The target is an SMI1/KNR4 family protein from Pseudomonadota.

Target sequence: MSDVTAEQVEELVASYPKIVNFGNEADAASDDWIERAEHRLGFPLSTSYKWFIKRYGGGEIGGEEIYSIYGLDFDTANGGDIVYQHIIGQSIGIIAENKVVVSETDYGEIYFFNYLYHSDAECPVYLRLPSGDEVLYSENFFEFLCKRIKAHISE

Starting minibinder sequence: MLTEAERIRRKYRRILRELDREFIRAERNGEDVEEILEEEIEVLEEMIEELEELLKKKDPDSPEYQRIREMKRWAIARLIVARAKLVKER

The two are predicted to dock like this:
Amino acid sequence: MSDVTAEQVEELVASYPKIVNFGNEADAASDDWIERAEHRLGFPLSTSYKWFIKRYGGGEIGGEEIYSIYGLDFDTANGGDIVYQHIIGQSIGIIAENKVVVSETDYGEIYFFNYLYHSDAECPVYLRLPSGDEVLYSENFFEFLCKRIKAHISE
Amino acid sequence: MLTEAERIRRKYRRILRELDREFIRAERNGEDVEEILEEEIEVLEEMIEELEELLKKKDPDSPEYQRIREMKRWAIARLIVARAKLVKER
């Protein structure tokens, strides 16, 4: 399988500033907060997703938020926090424990890390359509980011 | 095309995203968040009210009805958290 690299992600992000609105390394959560997130979720965060958190801190692609970690208590954080969103989704019964939502579109499309199929280092991202159908979207988070940016370029 | 439910969700989610960013910025700078939380509560109450009115118009057996109920449950869960944060701030 072809591997998308962090460098390729950086090149796309830099090339499309009208589409990609990310932060920078100064916005990144600490390793301690990332470890707290893993403990709370019960799963390791993927290497590619942790890279995103550390490199950019969070943001949007084409107005679609990419959930991140902001160094706030997860039970009282806000809507941008991936752990907070997972807690909310579980509390109302719309998301399984092993499916961690990372982005949602205006059309009700849900992108989630599917921990049924994760490896030691990476976790595939699945797409849940409004119909309830779930399909593999990307093998890792680098590929996810590139595909979402490219989807907005063709607009 | 966005459905009526999707337009309501988009409207309020965009407002809430801006408030979320304001909240993060204020917390990181040690600034007062009380007004931001009060606005979030008001926005969530408005969202819930609009979703309740929409549910009255929809067939309870339809998939759309269920999706609107999910949107409403999400907003209520967030509202509970926002109210708890506000109590803590005082």

Every structure and effect on binding described here is a computed estimate, presumably reasonable but never measured.

What does Arg13→Ala do to the starting design, our first reference? This arginine, in the binder's first helix, hydrogen-bonds to target Tyr67 and forms a salt bridge with target Glu104. The candidate comes out behind in the prediction and is dropped. Alanine makes no lasting contact, so the missing reach and charge are the likely cause.

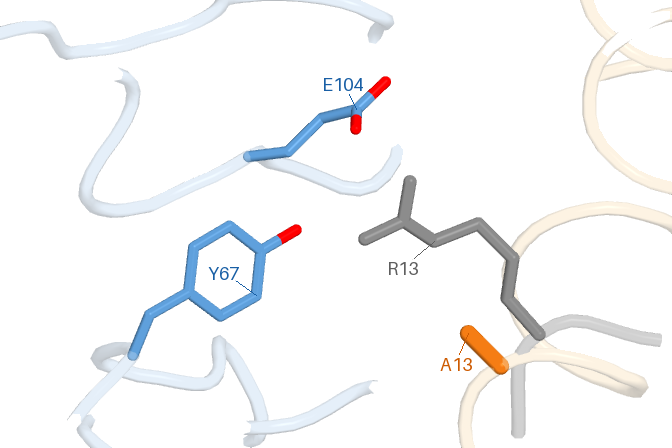
Arg13→Ala near target Tyr67 and Glu104, with the old side chain gray, the new one orange and target residues blue. Dashes in these pictures mark polar contacts in a single prediction; the discussion ignores those that don't recur across predictions.

How does Ile24→Val fare, farther along that helix, where isoleucine rests against target Tyr70 and Asn78? It underperforms in silico. Valine keeps Tyr70 but trades Asn78 for target Leu72; being one carbon smaller, it probably fills this space less well.

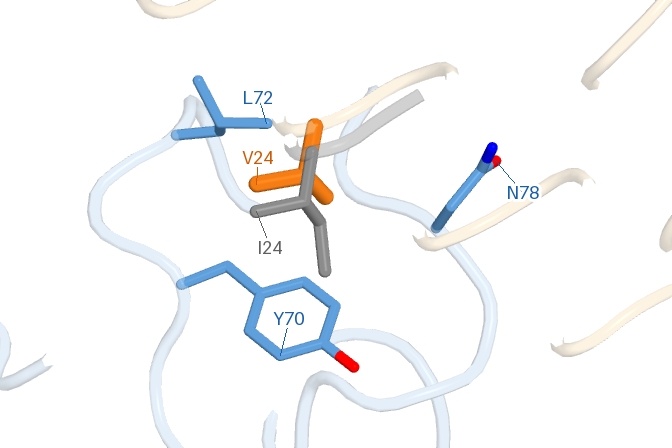
Ile24→Val with target Tyr70, Leu72 and Asn78.

What about Arg10→His, at a first-helix arginine that lies against target Asp106 and pairs with its charge? This candidate also falls behind in the prediction. Histidine still touches Asp106, but a hydrogen bond replaces the salt bridge. A mostly neutral ring seems a poorer partner for the carboxylate.

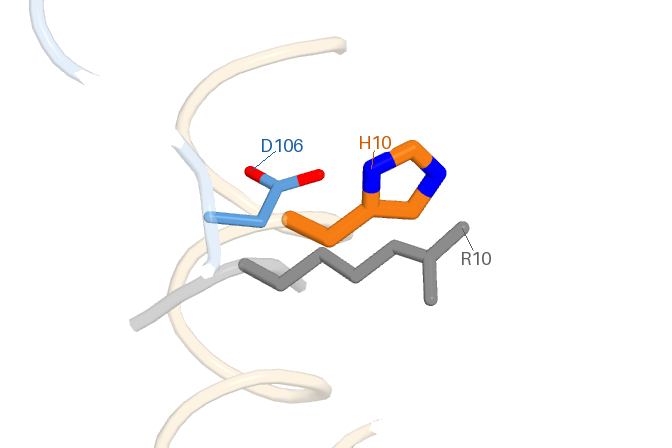
Arg10→His beside target Asp106.

Binder Arg21 leans on target Glu60 and forms a salt bridge with it, so what follows from Arg21→Asn? The candidate underperforms by a wide margin in silico. Asparagine holds no steady contact, and binder Leu2 and Arg78 lose contacts elsewhere. A long, positive side chain appears to matter opposite Glu60.

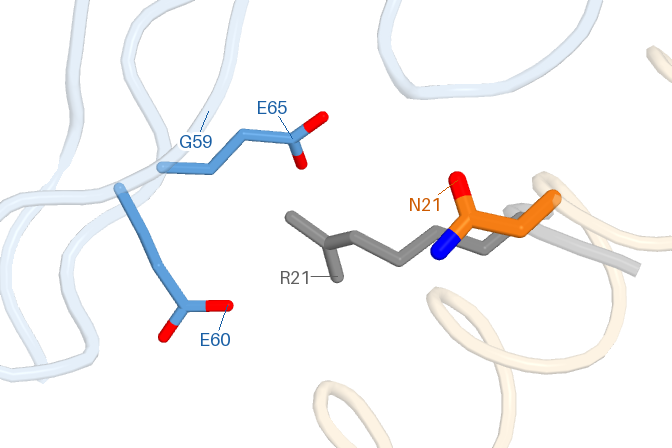
Arg21→Asn with target Gly59, Glu60 and Glu65.

Near the end of the first helix, Glu27 touches target Leu72. What does Glu27→Ile bring? The prediction is about level, and the reference stays. Isoleucine touches the same leucine, suggesting that this contact needs side-chain carbons more than charge.

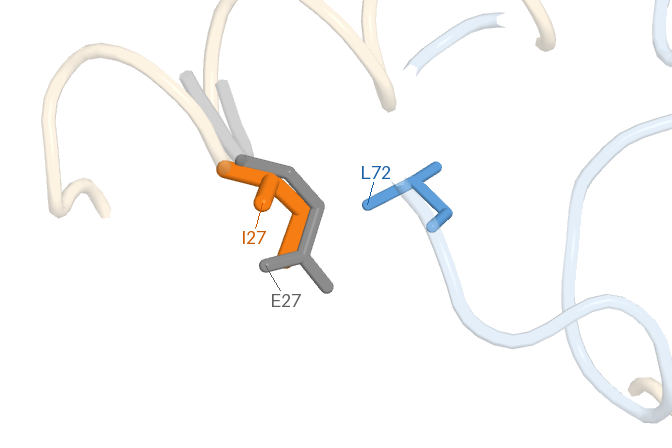
Glu27→Ile beside target Leu72.

In the binder's third helix, where Arg73 rests on target Ile92, what is the effect of Arg73→Gln? The candidate comes out ahead in the prediction and becomes the reference. Glutamine keeps the Ile92 contact, while neighboring binder Trp74 gains a hydrogen bond to target Gln85. A shorter, neutral residue may suit this hydrophobic spot and let the tryptophan settle.

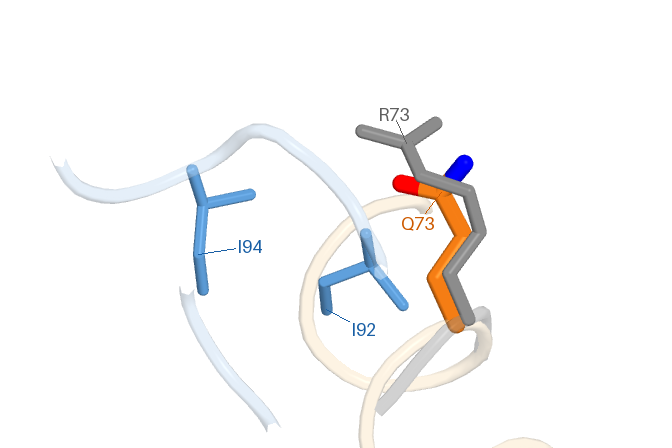
Arg73→Gln with target Ile92 and Ile94.

How does Arg28→Ile compare, given that this first-helix arginine hydrogen-bonds to the backbone of target Asp27 and Tyr70? It lands far behind in the prediction. Isoleucine only grazes Tyr70, and its side chain cannot donate hydrogen bonds. Losing those backbone anchors probably accounts for the drop.

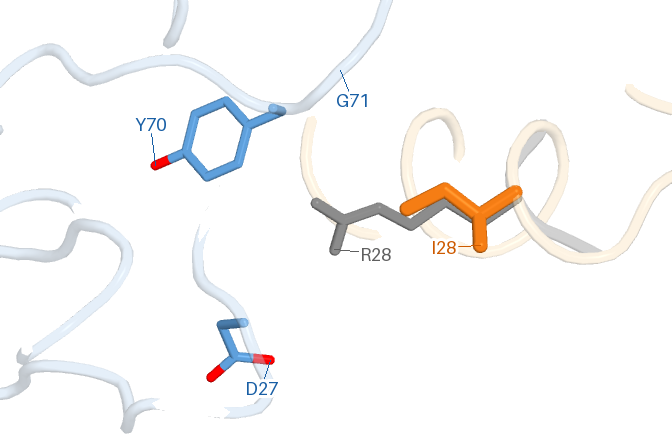
Arg28→Ile with target Asp27, Tyr70 and Gly71.

Binder Asp20 sits against the target loop at Asn78 and Gly79, hydrogen-bonding to the Gly79 backbone. What does the extra carbon of Asp20→Glu do? In silico it makes little difference, so aspartate stays. Glutamate bonds to the backbone of target Gly80 instead and lies near the like charge of target Glu65. Gains and losses may roughly cancel.

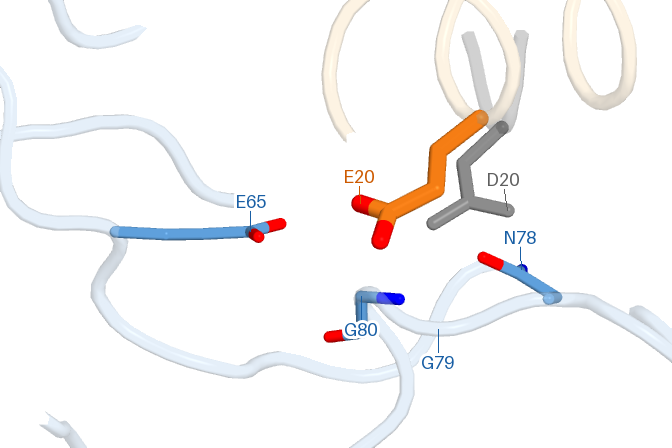
Asp20→Glu with target Glu65, Asn78, Gly79 and Gly80.

What comes of Leu44→Tyr in the binder's second helix, where leucine has no steady contact with the target? The candidate outperforms the reference in silico and takes its place. Tyrosine makes no such contact either. Binder Arg9 and Arg13 rearrange along the target's Glu104 to Gly108 stretch, gaining some interactions and losing others. An effect on the binder's own helix packing is possible, but the contacts leave the gain unexplained.

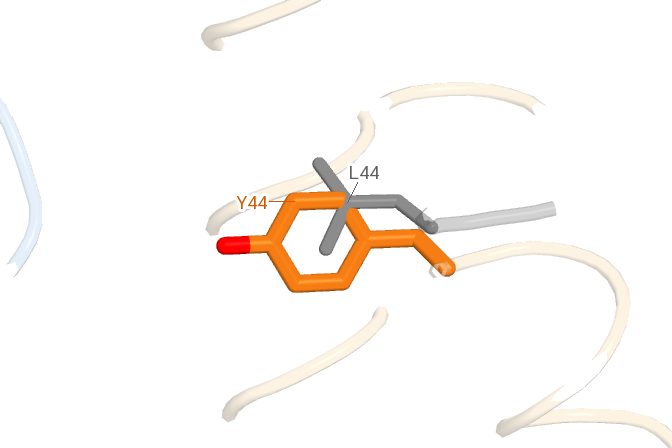
Leu44→Tyr, with no target residue close enough to draw.

At the binder's N-terminal loop, Leu2 touches target Tyr107. How does Leu2→Phe perform? It roughly ties in the prediction and is not kept. The ring touches target Asp106 as well as Tyr107, but extra contact at this possibly mobile end seems to add little.

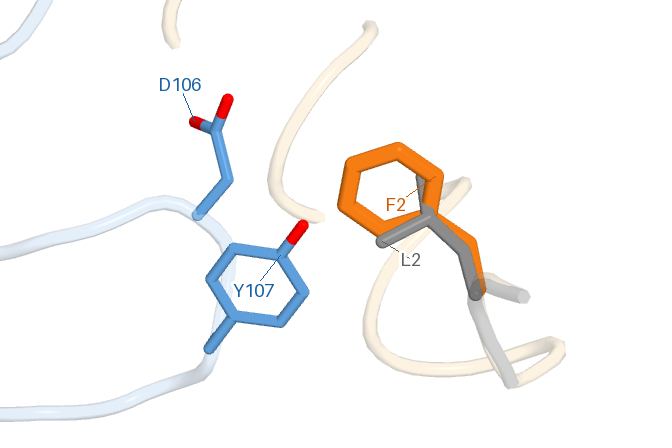
Leu2→Phe with target Asp106 and Tyr107.

What happens with Val81→Ile, where the third-helix valine only brushes target Asp75, Tyr84 and Ile88? The candidate underperforms heavily in silico. Isoleucine sits more firmly on Tyr84 and Ile88, yet distant contacts vanish, including binder Glu6 on target Tyr107 and binder Arg13's bond to the target Glu104 backbone. The added bulk may nudge the whole binder out of position.

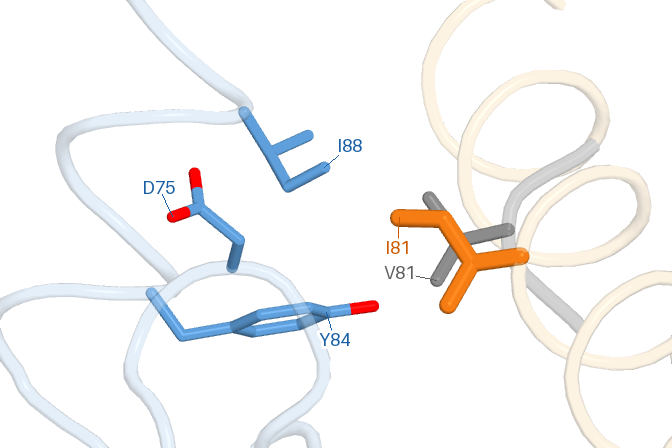
Val81→Ile with target Asp75, Tyr84 and Ile88.

In the first helix, Phe23 lies against target Asn78. Where does Phe23→Ser leave the design? It is about even with the reference in the prediction, and phenylalanine stays. Serine hardly reaches Asn78, so the ring's contact there apparently contributes little.

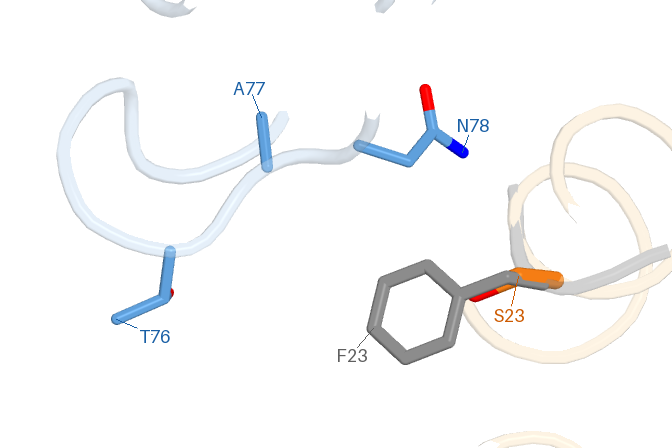
Phe23→Ser with target Thr76, Ala77 and Asn78.

In the current reference, binder Arg21 only lightly touches target Asn21 and Glu60. What does Arg21→Tyr do? It comes out far behind in the prediction. Tyrosine finds no stable contact, and binder Arg10 loses its salt bridge to target Asp106. Small asparagine and large tyrosine both lack arginine's charge, which may help near Glu60 even when direct contact is slight.

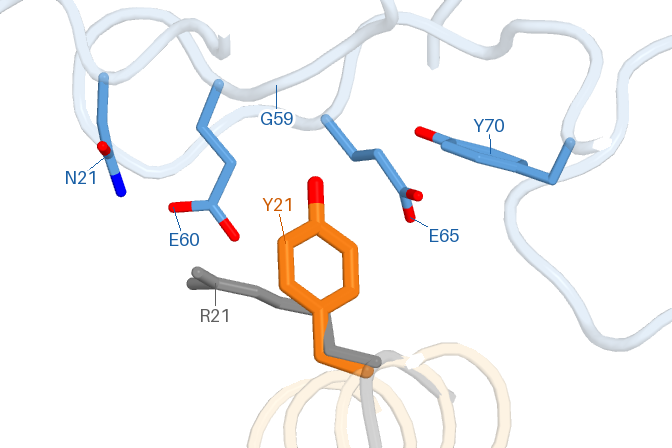
Arg21→Tyr with target Asn21, Gly59, Glu60, Glu65 and Tyr70.

How does Phe23→His fare, putting a polar ring where the binder's phenylalanine meets target Asn78? The prediction shows no real change, and the reference stands. Like serine, histidine only skims Asn78, which again suggests a tolerant position.

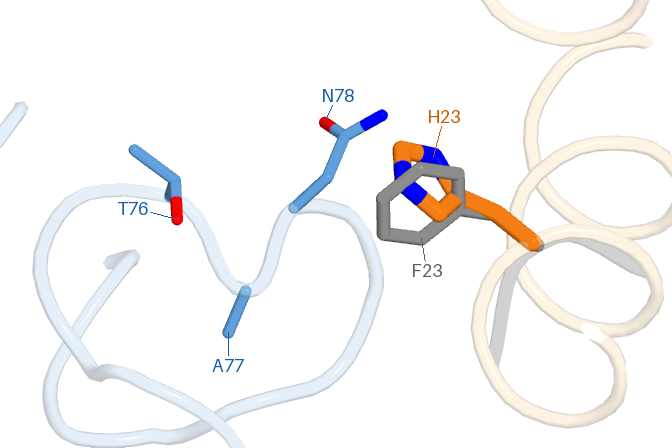
Phe23→His with target Thr76, Ala77 and Asn78.

Arg78, in the third helix, hydrogen-bonds to target Gln85. What does reversing its charge with Arg78→Asp do? This candidate outperforms in silico and is the new reference. Aspartate rests against target Tyr84 and hydrogen-bonds to it. Elsewhere, binder Arg9 regains a salt bridge with target Glu104, and binder Gln73 meets target Ile94. A short acceptor suited to the tyrosine hydroxyl may seat the helix better.

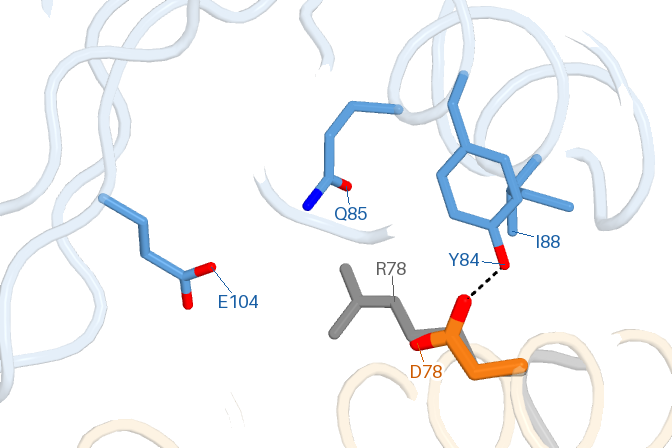
Arg78→Asp with target Tyr84, Gln85, Ile88 and Glu104.

Binder Trp74 spreads across target Gln85, Ile88, Gly89, Ile92, Ile94 and Ile95. What is the result of Trp74→Lys? The two designs run about level in silico, and tryptophan stays. Lysine covers less surface but still lies on Ile88 and Ile92 and hydrogen-bonds to Gln85. Its carbon chain and polar tip may together make up for the ring.

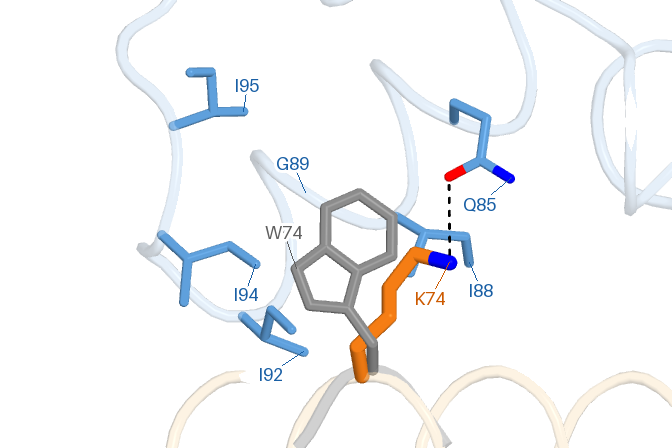
Trp74→Lys with target Gln85, Ile88, Gly89, Ile92, Ile94 and Ile95.

What about Lys85→Phe, late in the third helix, where lysine touches target Thr76 and hydrogen-bonds to the backbone of Thr76 and Ala77? Neither design pulls ahead in the prediction, so lysine remains. Phenylalanine keeps the Thr76 contact without the hydrogen bonds. These may be worth little, or the ring may compensate.

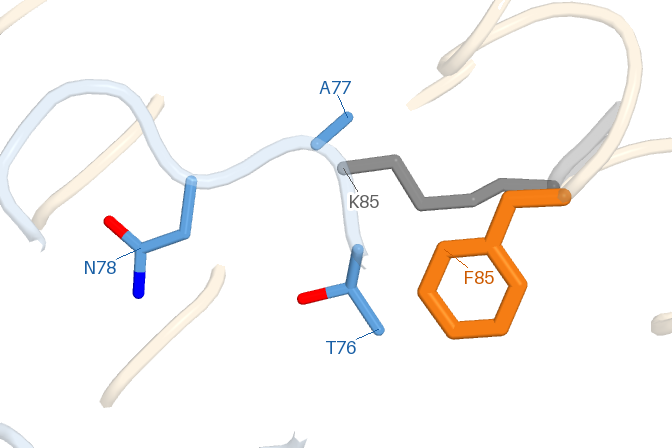
Lys85→Phe with target Thr76, Ala77 and Asn78.

Early in the first helix, Glu6 rests on target Tyr107. How does Glu6→Gln compare? It is essentially a draw in silico, and the substitution is not adopted. Glutamine keeps the contact and adds a hydrogen bond to the Tyr107 backbone, which perhaps only replaces a bond to water.

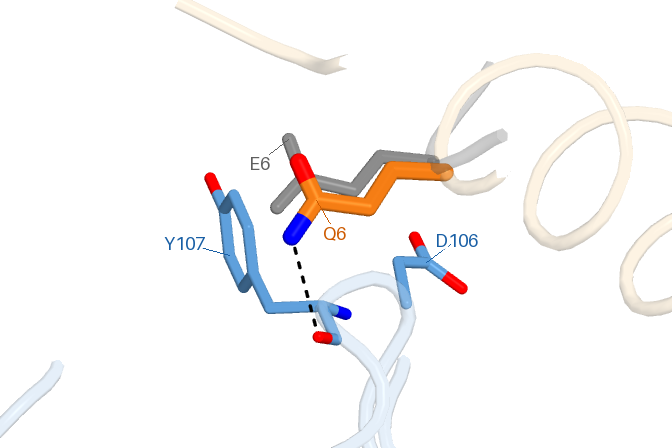
Glu6→Gln with target Asp106 and Tyr107.

The best design overall carries Leu44→Tyr/Arg73→Gln/Arg78→Asp. It comes out far ahead of the starting design in the prediction, and its interface is modelled with confidence.

Final sequence: MLTEAERIRRKYRRILRELDREFIRAERNGEDVEEILEEEIEVYEEMIEELEELLKKKDPDSPEYQRIREMKQWAIADLIVARAKLVKER

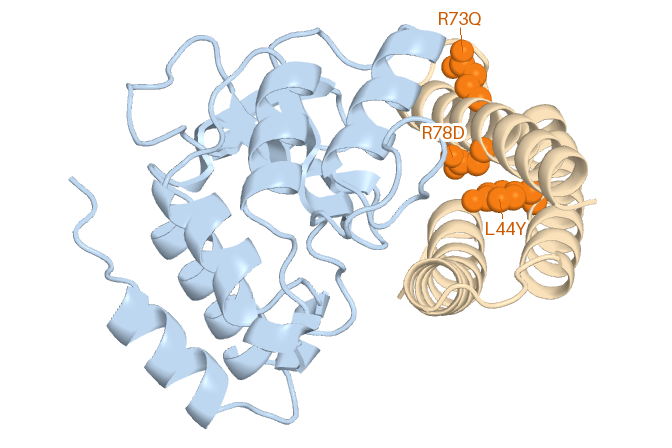
The final complex, with the target pale blue, the binder pale orange and the side chains that differ from the start as orange spheres.

So what does this target want from a binder? Along the first helix, the predictions favor long, positive side chains facing its acidic surface: Arg10 and Arg13 toward target Asp106 and Glu104, and Arg21 toward target Glu60. Arg17 also pairs with Glu60, though it is untested. Arg28 supplies hydrogen bonds to the target backbone at Asp27 and Tyr70, and isoleucine is preferred to valine at binder position 24, against target Tyr70.

On the third helix, the predictions favor shorter polar residues over arginine at binder positions 73 and 78: glutamine by target Ile92 and Ile94, and aspartate by target Tyr84. Position 74 covers the target's isoleucine-rich patch with either tryptophan or lysine. Away from the interface, tyrosine is favored at position 44 for reasons that remain unclear.

Binder positions 2, 6, 20, 23, 27 and 85 tolerate the substitutions tried, without predicted gain. The changes to avoid are replacing the tested first-helix arginines with neutral residues, above all at 21 and 28, and enlarging Val81, where closer local contact comes with a much poorer prediction.